User: A tryptophan on a loop stands out among the aromatic residues at this site on a ketosteroid isomerase homolog from Bacteroidota. We have a helical minibinder of 92 residues to go against it.

Target: MKTKLLTLLTFFSLLSITLTHAQESTLEKDVRELLDQYGSAVGSKSFSKMADCFHDDAMILPEGKPIVKGREEIIESFKWFESLDFAEQFIIEEVITAGEYSIARTRNIGSWKDPKTAESGNFEVKGLLILKPDQNGDLKIYRYMFNNNGK

Starting binder: DDDDDDDDDDDRRRRRREMRRMKREIEEAIEAAAEKGADPEALAEARAYFDRVFSDEYFDNFASRFGVPEAMHLMRRIKERLIEVLREMAAS

Where does the binder sit?

Model: Every structure and binding effect here is computed, not measured. The tryptophan is the target's Trp80, which forms an aromatic patch with Phe86, Trp112, Phe123 and Phe146. The binder's third helix lies across this patch, while its second and fourth helices reach the target's loop around Lys116 and Thr117.

User: If we make Tyr58Phe in the first round, do we lose predicted affinity?

Model: No, predicted affinity is kept. In the third helix, the binder's Tyr58 only grazes the target's Trp80, Ser83 and Leu84. Phenylalanine, lacking the hydroxyl, settles against Trp80 and Leu84, but the binder's Arg65 and Pro69 lose touch with the target's Phe86 and Lys151, respectively. These changes may offset each other. The starting design stays.

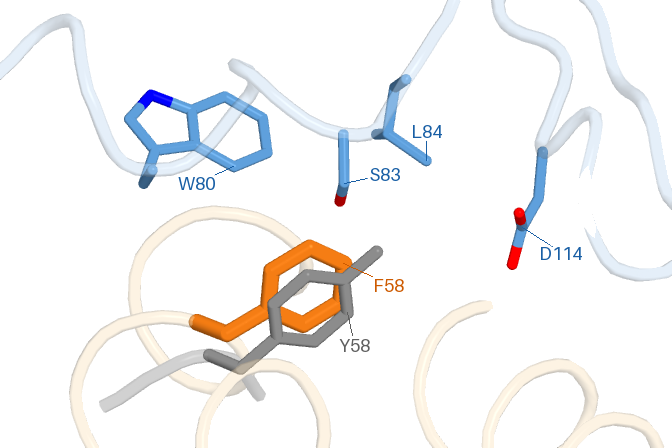
Tyr58Phe near the target's Trp80, Ser83 and Leu84, with the old side chain gray, the new one orange and target residues blue. The close-ups each come from a single predicted structure, whose polar contacts are dashed; some don't hold up in repeat predictions, and the text doesn't count them.

User: True or false: Phe62Ile/Arg65Ile strengthens modelled binding.

Model: False; modelled binding gets weaker. The binder's Phe62 rests on the target's Trp80, Leu84 and Trp112, and its Arg65 lies along Trp80, Phe86 and Phe146 while forming a salt bridge with Glu88. The variant cannot be placed reliably, so its contacts are unknown. Short, branched isoleucines may lack the reach to cover this patch. The pair is dropped.

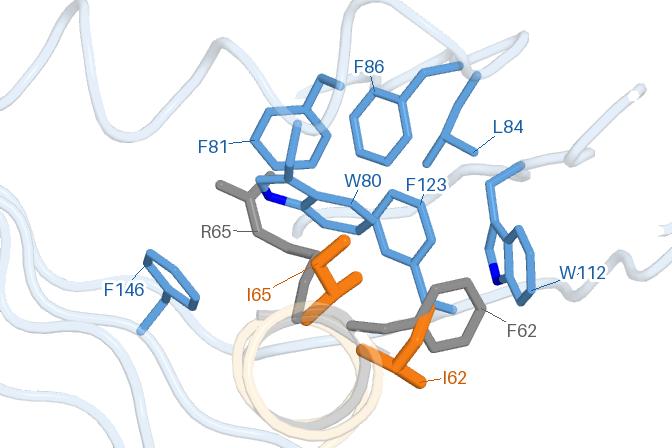
Phe62Ile/Arg65Ile beside the target's Trp80, Leu84, Phe86, Trp112 and Phe146.

User: What happens to binding when the binder carries Arg52Ala/Arg81Ser?

Model: Predicted binding deteriorates sharply. Arg52, in the binder's second helix, hydrogen bonds to the target's Ser83, and Arg81, in the fourth, leans on the target's Thr117. No dependable arrangement emerges for the variant. Small side chains probably cannot bridge those gaps, though either edit could be responsible. Neither is kept.

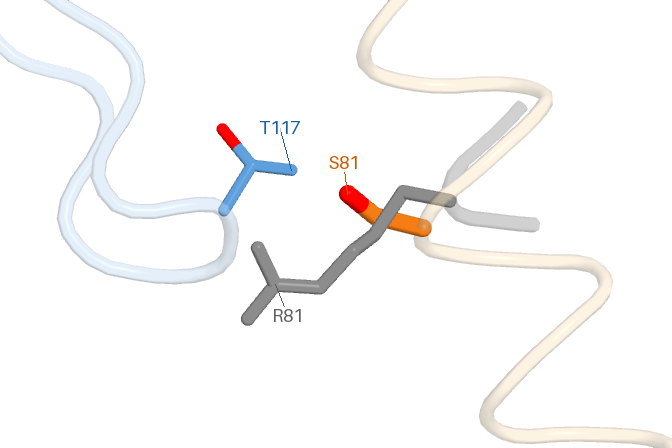
Arg81Ser next to the target's Thr117.

User: Does the Leu74Tyr variant hold on to the target more tightly?

Model: Seemingly yes, going by the prediction. Leu74, in the binder's fourth helix, touches the target's Trp112. Tyrosine keeps that contact and extends to Asp114, forming a hydrogen bond, and the binder's Glu70 gains a hydrogen bond to Trp112. A ring with a polar tip appears to suit a spot where an aromatic residue adjoins an acidic one. This becomes the best design so far.

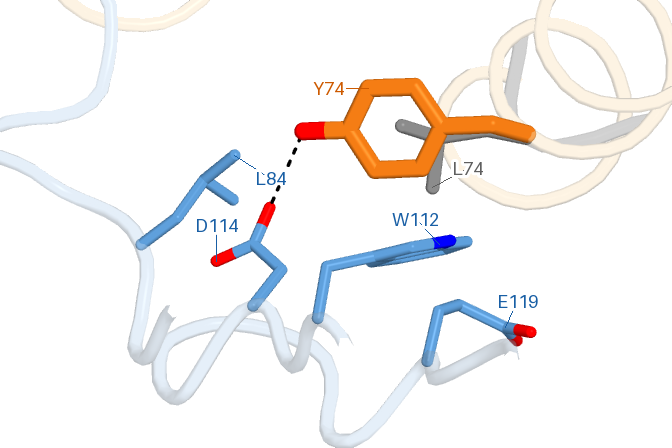
Leu74Tyr with the target's Trp112, Asp114 and Glu119.

User: Would Ser64Asn hurt how this binder sticks to the target?

Model: Yes, it's predicted to hurt. The binder's Ser64, in the third helix, hydrogen bonds to the backbone of the target's Glu63, touches the target's Lys65, and bonds to Asn148 through its own backbone. Asparagine keeps the first two interactions and presses against Glu63, but the Asn148 bond disappears. The larger side chain may nudge the backbone out of position, and a new contact between the binder's Tyr74 and the target's Glu119 does not compensate. Serine stays.

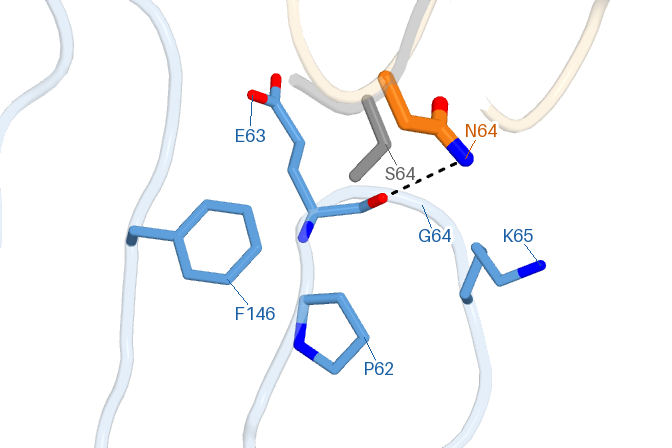
Ser64Asn beside the target's Pro62, Glu63 and Lys65.

User: Assuming Tyr58Phe were built with Tyr74 now present, would it beat the best design so far?

Model: Probably not; they're predicted to be even. Either ring rests against the target's Trp80, so the hydroxyl seems to matter little here. The edit is not adopted.

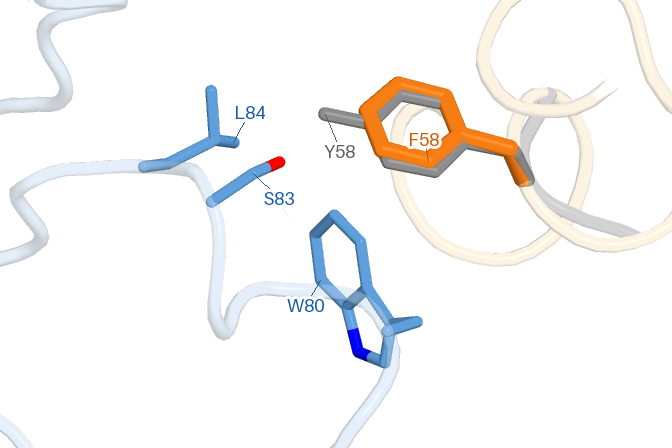
Tyr58Phe by the target's Trp80, Ser83 and Leu84.

User: If we make Tyr58Val/Asn61Thr, do we lose affinity?

Model: Yes, computed affinity falls steeply. Both binder residues touch the target's Trp80, and Asn61 also lies against the target's Lys65 and hydrogen bonds to it. The variant's position is too uncertain to read contacts from. Valine and threonine are short and branch close to the backbone, so they may both cover Trp80 poorly and strain the helix. The pair is discarded.

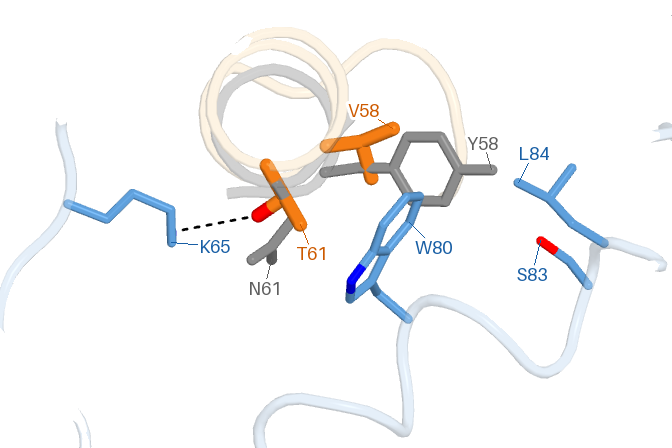
Tyr58Val/Asn61Thr near the target's Lys65, Trp80 and Leu84.

User: True or false: Asp8Arg/Arg81Lys strengthens binding to the target.

Model: True, predicted binding improves. Position 8, in the binder's first helix, makes no lasting contact with either side chain. At position 81, arginine simply leans on the target's Thr117, whereas lysine hydrogen bonds to that residue's backbone and meets Glu119 in a salt bridge. That is a plausible explanation, but Asp8Arg changes the overall charge and could also contribute. Both are carried forward.

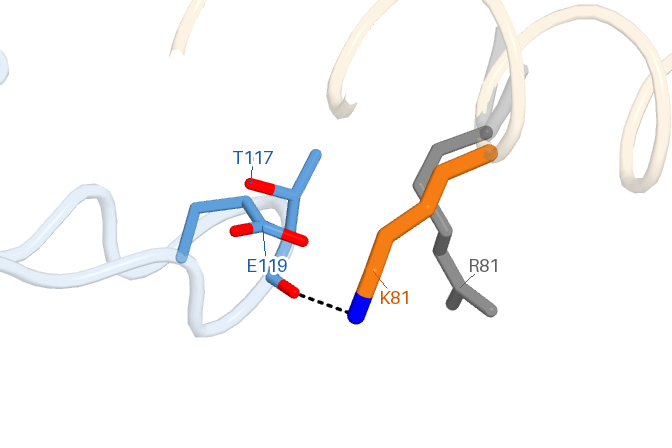
Arg81Lys with the target's Thr117 and Glu119.

User: What happens to binding when the binder carries Arg65Met?

Model: It probably stays level, according to the model. Methionine gives up the salt bridge to the target's Glu88 but still lies along Trp80, Phe86 and Phe146. This suggests that a long, flexible chain against the rings supplies much of what this position offers. Arginine remains for the next round.

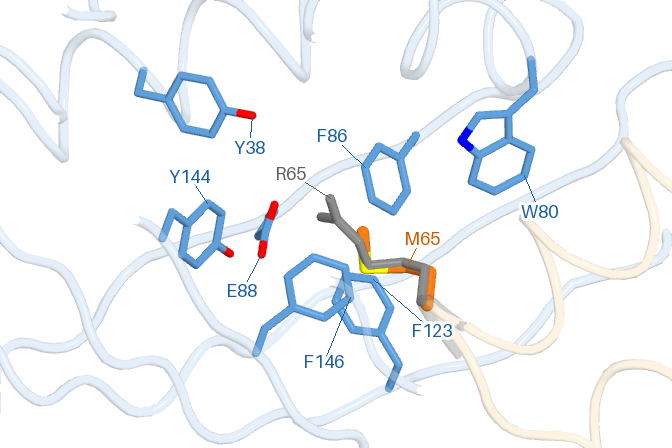
Arg65Met among the target's Trp80, Phe86, Glu88 and Phe146.

User: Does the Tyr49Ile/Phe66Asn variant hold on more tightly?

Model: Seemingly not; its predicted grip loosens greatly. The binder's Tyr49, in the second helix, hydrogen bonds to the target's Asp114 and touches Lys116 and Thr117. Its Phe66 nestles among the target's Trp80, Phe86, Trp112 and Phe123. The variant has no trustworthy placement. Isoleucine cannot make that side-chain hydrogen bond, and a small polar asparagine is a poor match for an aromatic pocket, so both are suspects. Neither is kept.

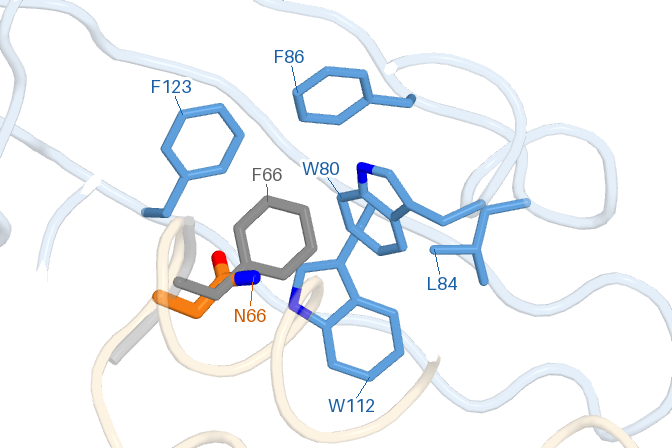
Phe66Asn, with the variant laid onto the earlier design's pose, among the target's Trp80, Phe86, Trp112 and Phe123.

User: Would Phe62Met/Phe66Tyr hurt how the binder sticks?

Model: Yes, it's predicted to hurt badly. Both binder phenylalanines contact the target's Trp80 and Trp112, and with them replaced, the model finds no convincing fit. Methionine gives up a flat ring, while tyrosine may push a hydroxyl into nonpolar surroundings. The two effects cannot be separated, and both phenylalanines stay.

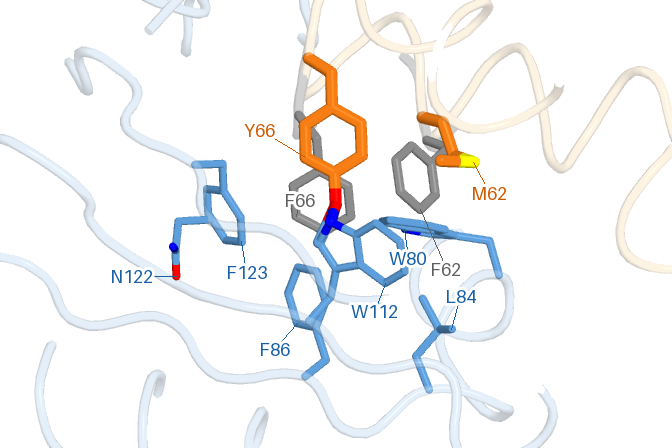
Phe62Met/Phe66Tyr against the target's Trp80, Leu84, Phe86, Trp112 and Phe123.

User: Assuming Tyr58Phe/Pro69Gly were built, would it beat the best design so far?

Model: Most likely yes, by the prediction. The binder's Phe58 adds the target's Leu84 to its Trp80 contact. Pro69, in the fourth helix, has no steady partner, but glycine there forms a hydrogen bond from backbone to backbone with the target's Lys151. The binder's Ser64 also regains its backbone bond to Asn148. Since Tyr58Phe alone is neutral in earlier rounds, glycine's flexibility may be what helps, although it is never tested alone. Both edits are carried forward.

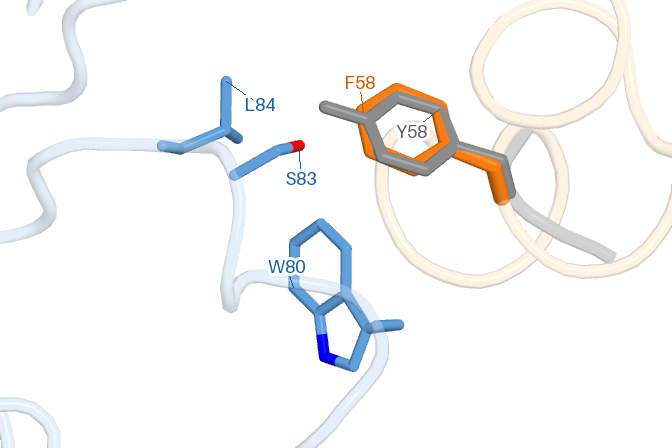
Tyr58Phe alongside the target's Trp80, Ser83 and Leu84.

User: If we make Arg65Lys/Ile78Ser, do we lose affinity?

Model: No, we're predicted to gain it. The binder's Lys65 keeps arginine's contacts with the target's Trp80, Phe86 and Phe146 and the Glu88 salt bridge, while trading a hydrogen bond to Tyr144 for contact with Phe123. In the fourth helix, Ile78 touches the target's Thr117, whereas serine merely brushes Asp114, and the binder's Lys81 loses its bond to the Thr117 backbone. Lysine may fit the rings better, but with contacts lost as well, the gain is not clearly explained. Both edits join the best design so far.

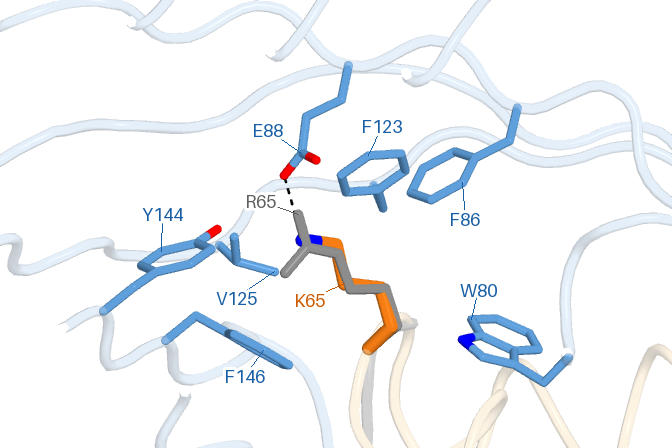
Arg65Lys amid the target's Trp80, Phe86, Glu88, Phe123, Tyr144 and Phe146.

User: True or false: Tyr49His/Asp56Pro strengthens binding.

Model: False; computed binding gets weaker. The shorter histidine loses tyrosine's hydrogen bond to the target's Asp114 and only skims that loop. The binder's Arg52 lets go of Ser83 and ends up near the target's like-charged Lys116, and its Tyr74 leaves Glu119, although its Val68 gains a backbone bond to Lys151. Position 56 has no steady contact either way, but proline could disturb the third helix. The pair is dropped.

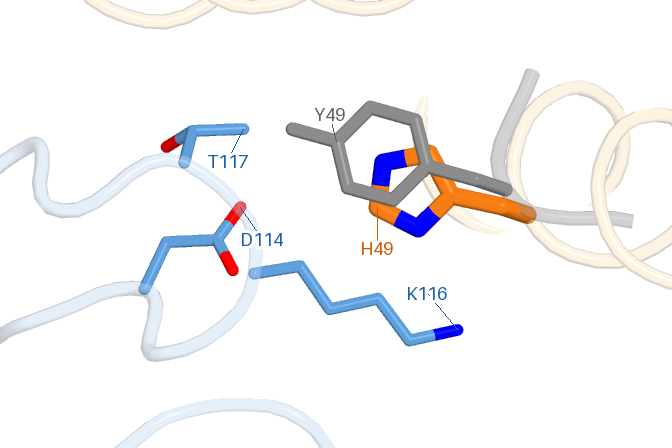
Tyr49His by the target's Asp114, Lys116 and Thr117.

User: What happens to binding when the binder carries Tyr49His/Lys65Met?

Model: It is expected to deteriorate severely. Histidine again misses the bond to the target's Asp114, the binder's Arg52 again approaches Lys116, and its Tyr74 loses Glu119. Methionine keeps the aromatic contacts but forfeits the salt bridge to the target's Glu88. Methionine is tolerated in an earlier round, so suspicion falls on histidine, though the lost charge may matter more in this combination. Neither is kept.

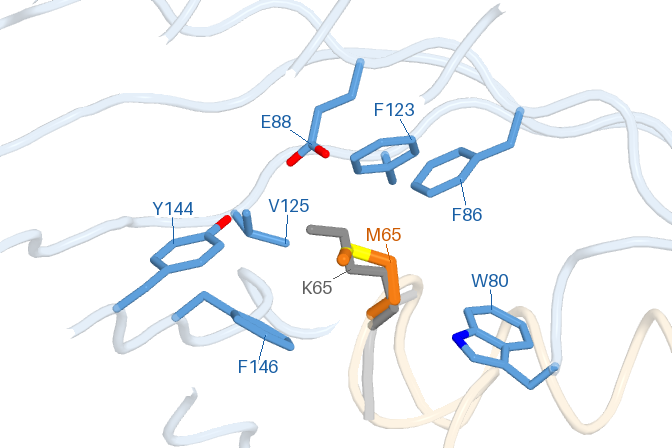
Lys65Met with the target's Trp80, Phe86, Glu88, Phe123 and Phe146.

User: Does the Arg52Lys variant hold on more tightly?

Model: Seemingly not; its modelled grip stays similar. Lysine swaps arginine's hydrogen bond to the target's Ser83 for one to the backbone of Lys79. It also touches Trp80, which the binder's Lys65 now leaves. This looks like an even exchange, and arginine stays.

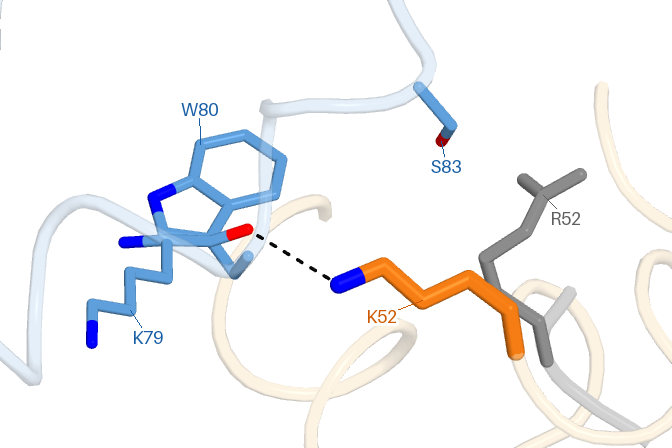
Arg52Lys near the target's Lys79, Trp80 and Ser83.

User: Which design comes out best overall?

Model: The one carrying Asp8Arg/Tyr58Phe/Arg65Lys/Pro69Gly/Leu74Tyr/Ile78Ser/Arg81Lys. It is predicted to bind far better than the start, with a confidently modelled interface.

Final binder: DDDDDDDRDDDRRRRRREMRRMKREIEEAIEAAAEKGADPEALAEARAYFDRVFSDEFFDNFASKFGVGEAMHYMRRSKEKLIEVLREMAAS

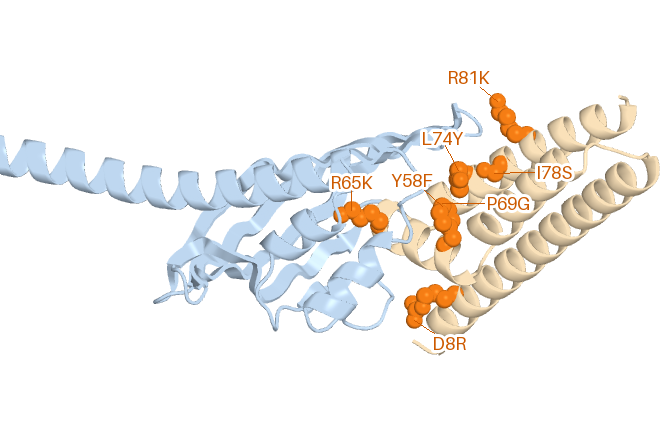
The whole final complex, with the target pale blue, the binder pale orange and side chains that differ from the start as orange spheres.

User: So what does this target want from a binder?

Model: The predictions favor covering its aromatic patch with phenylalanines at binder positions 62 and 66, either phenylalanine or tyrosine at 58, and a long, flexible side chain at 65, where lysine also pairs with the target's Glu88.

Around that core, they favor tyrosines at binder positions 49 and 74, both bonding to the target's Asp114, and long basic residues at 52 and 81. The binder's Asn61 and small Ser64 serve the target's loop from Glu63 to Lys65, while its Gly69 allows a backbone bond to Lys151.

They argue against asparagine at binder position 64 and, on the evidence of paired edits only, against replacing the core phenylalanines, shortening Tyr49, putting short branched residues at 58 and 61, or trimming 52 and 81 to small side chains.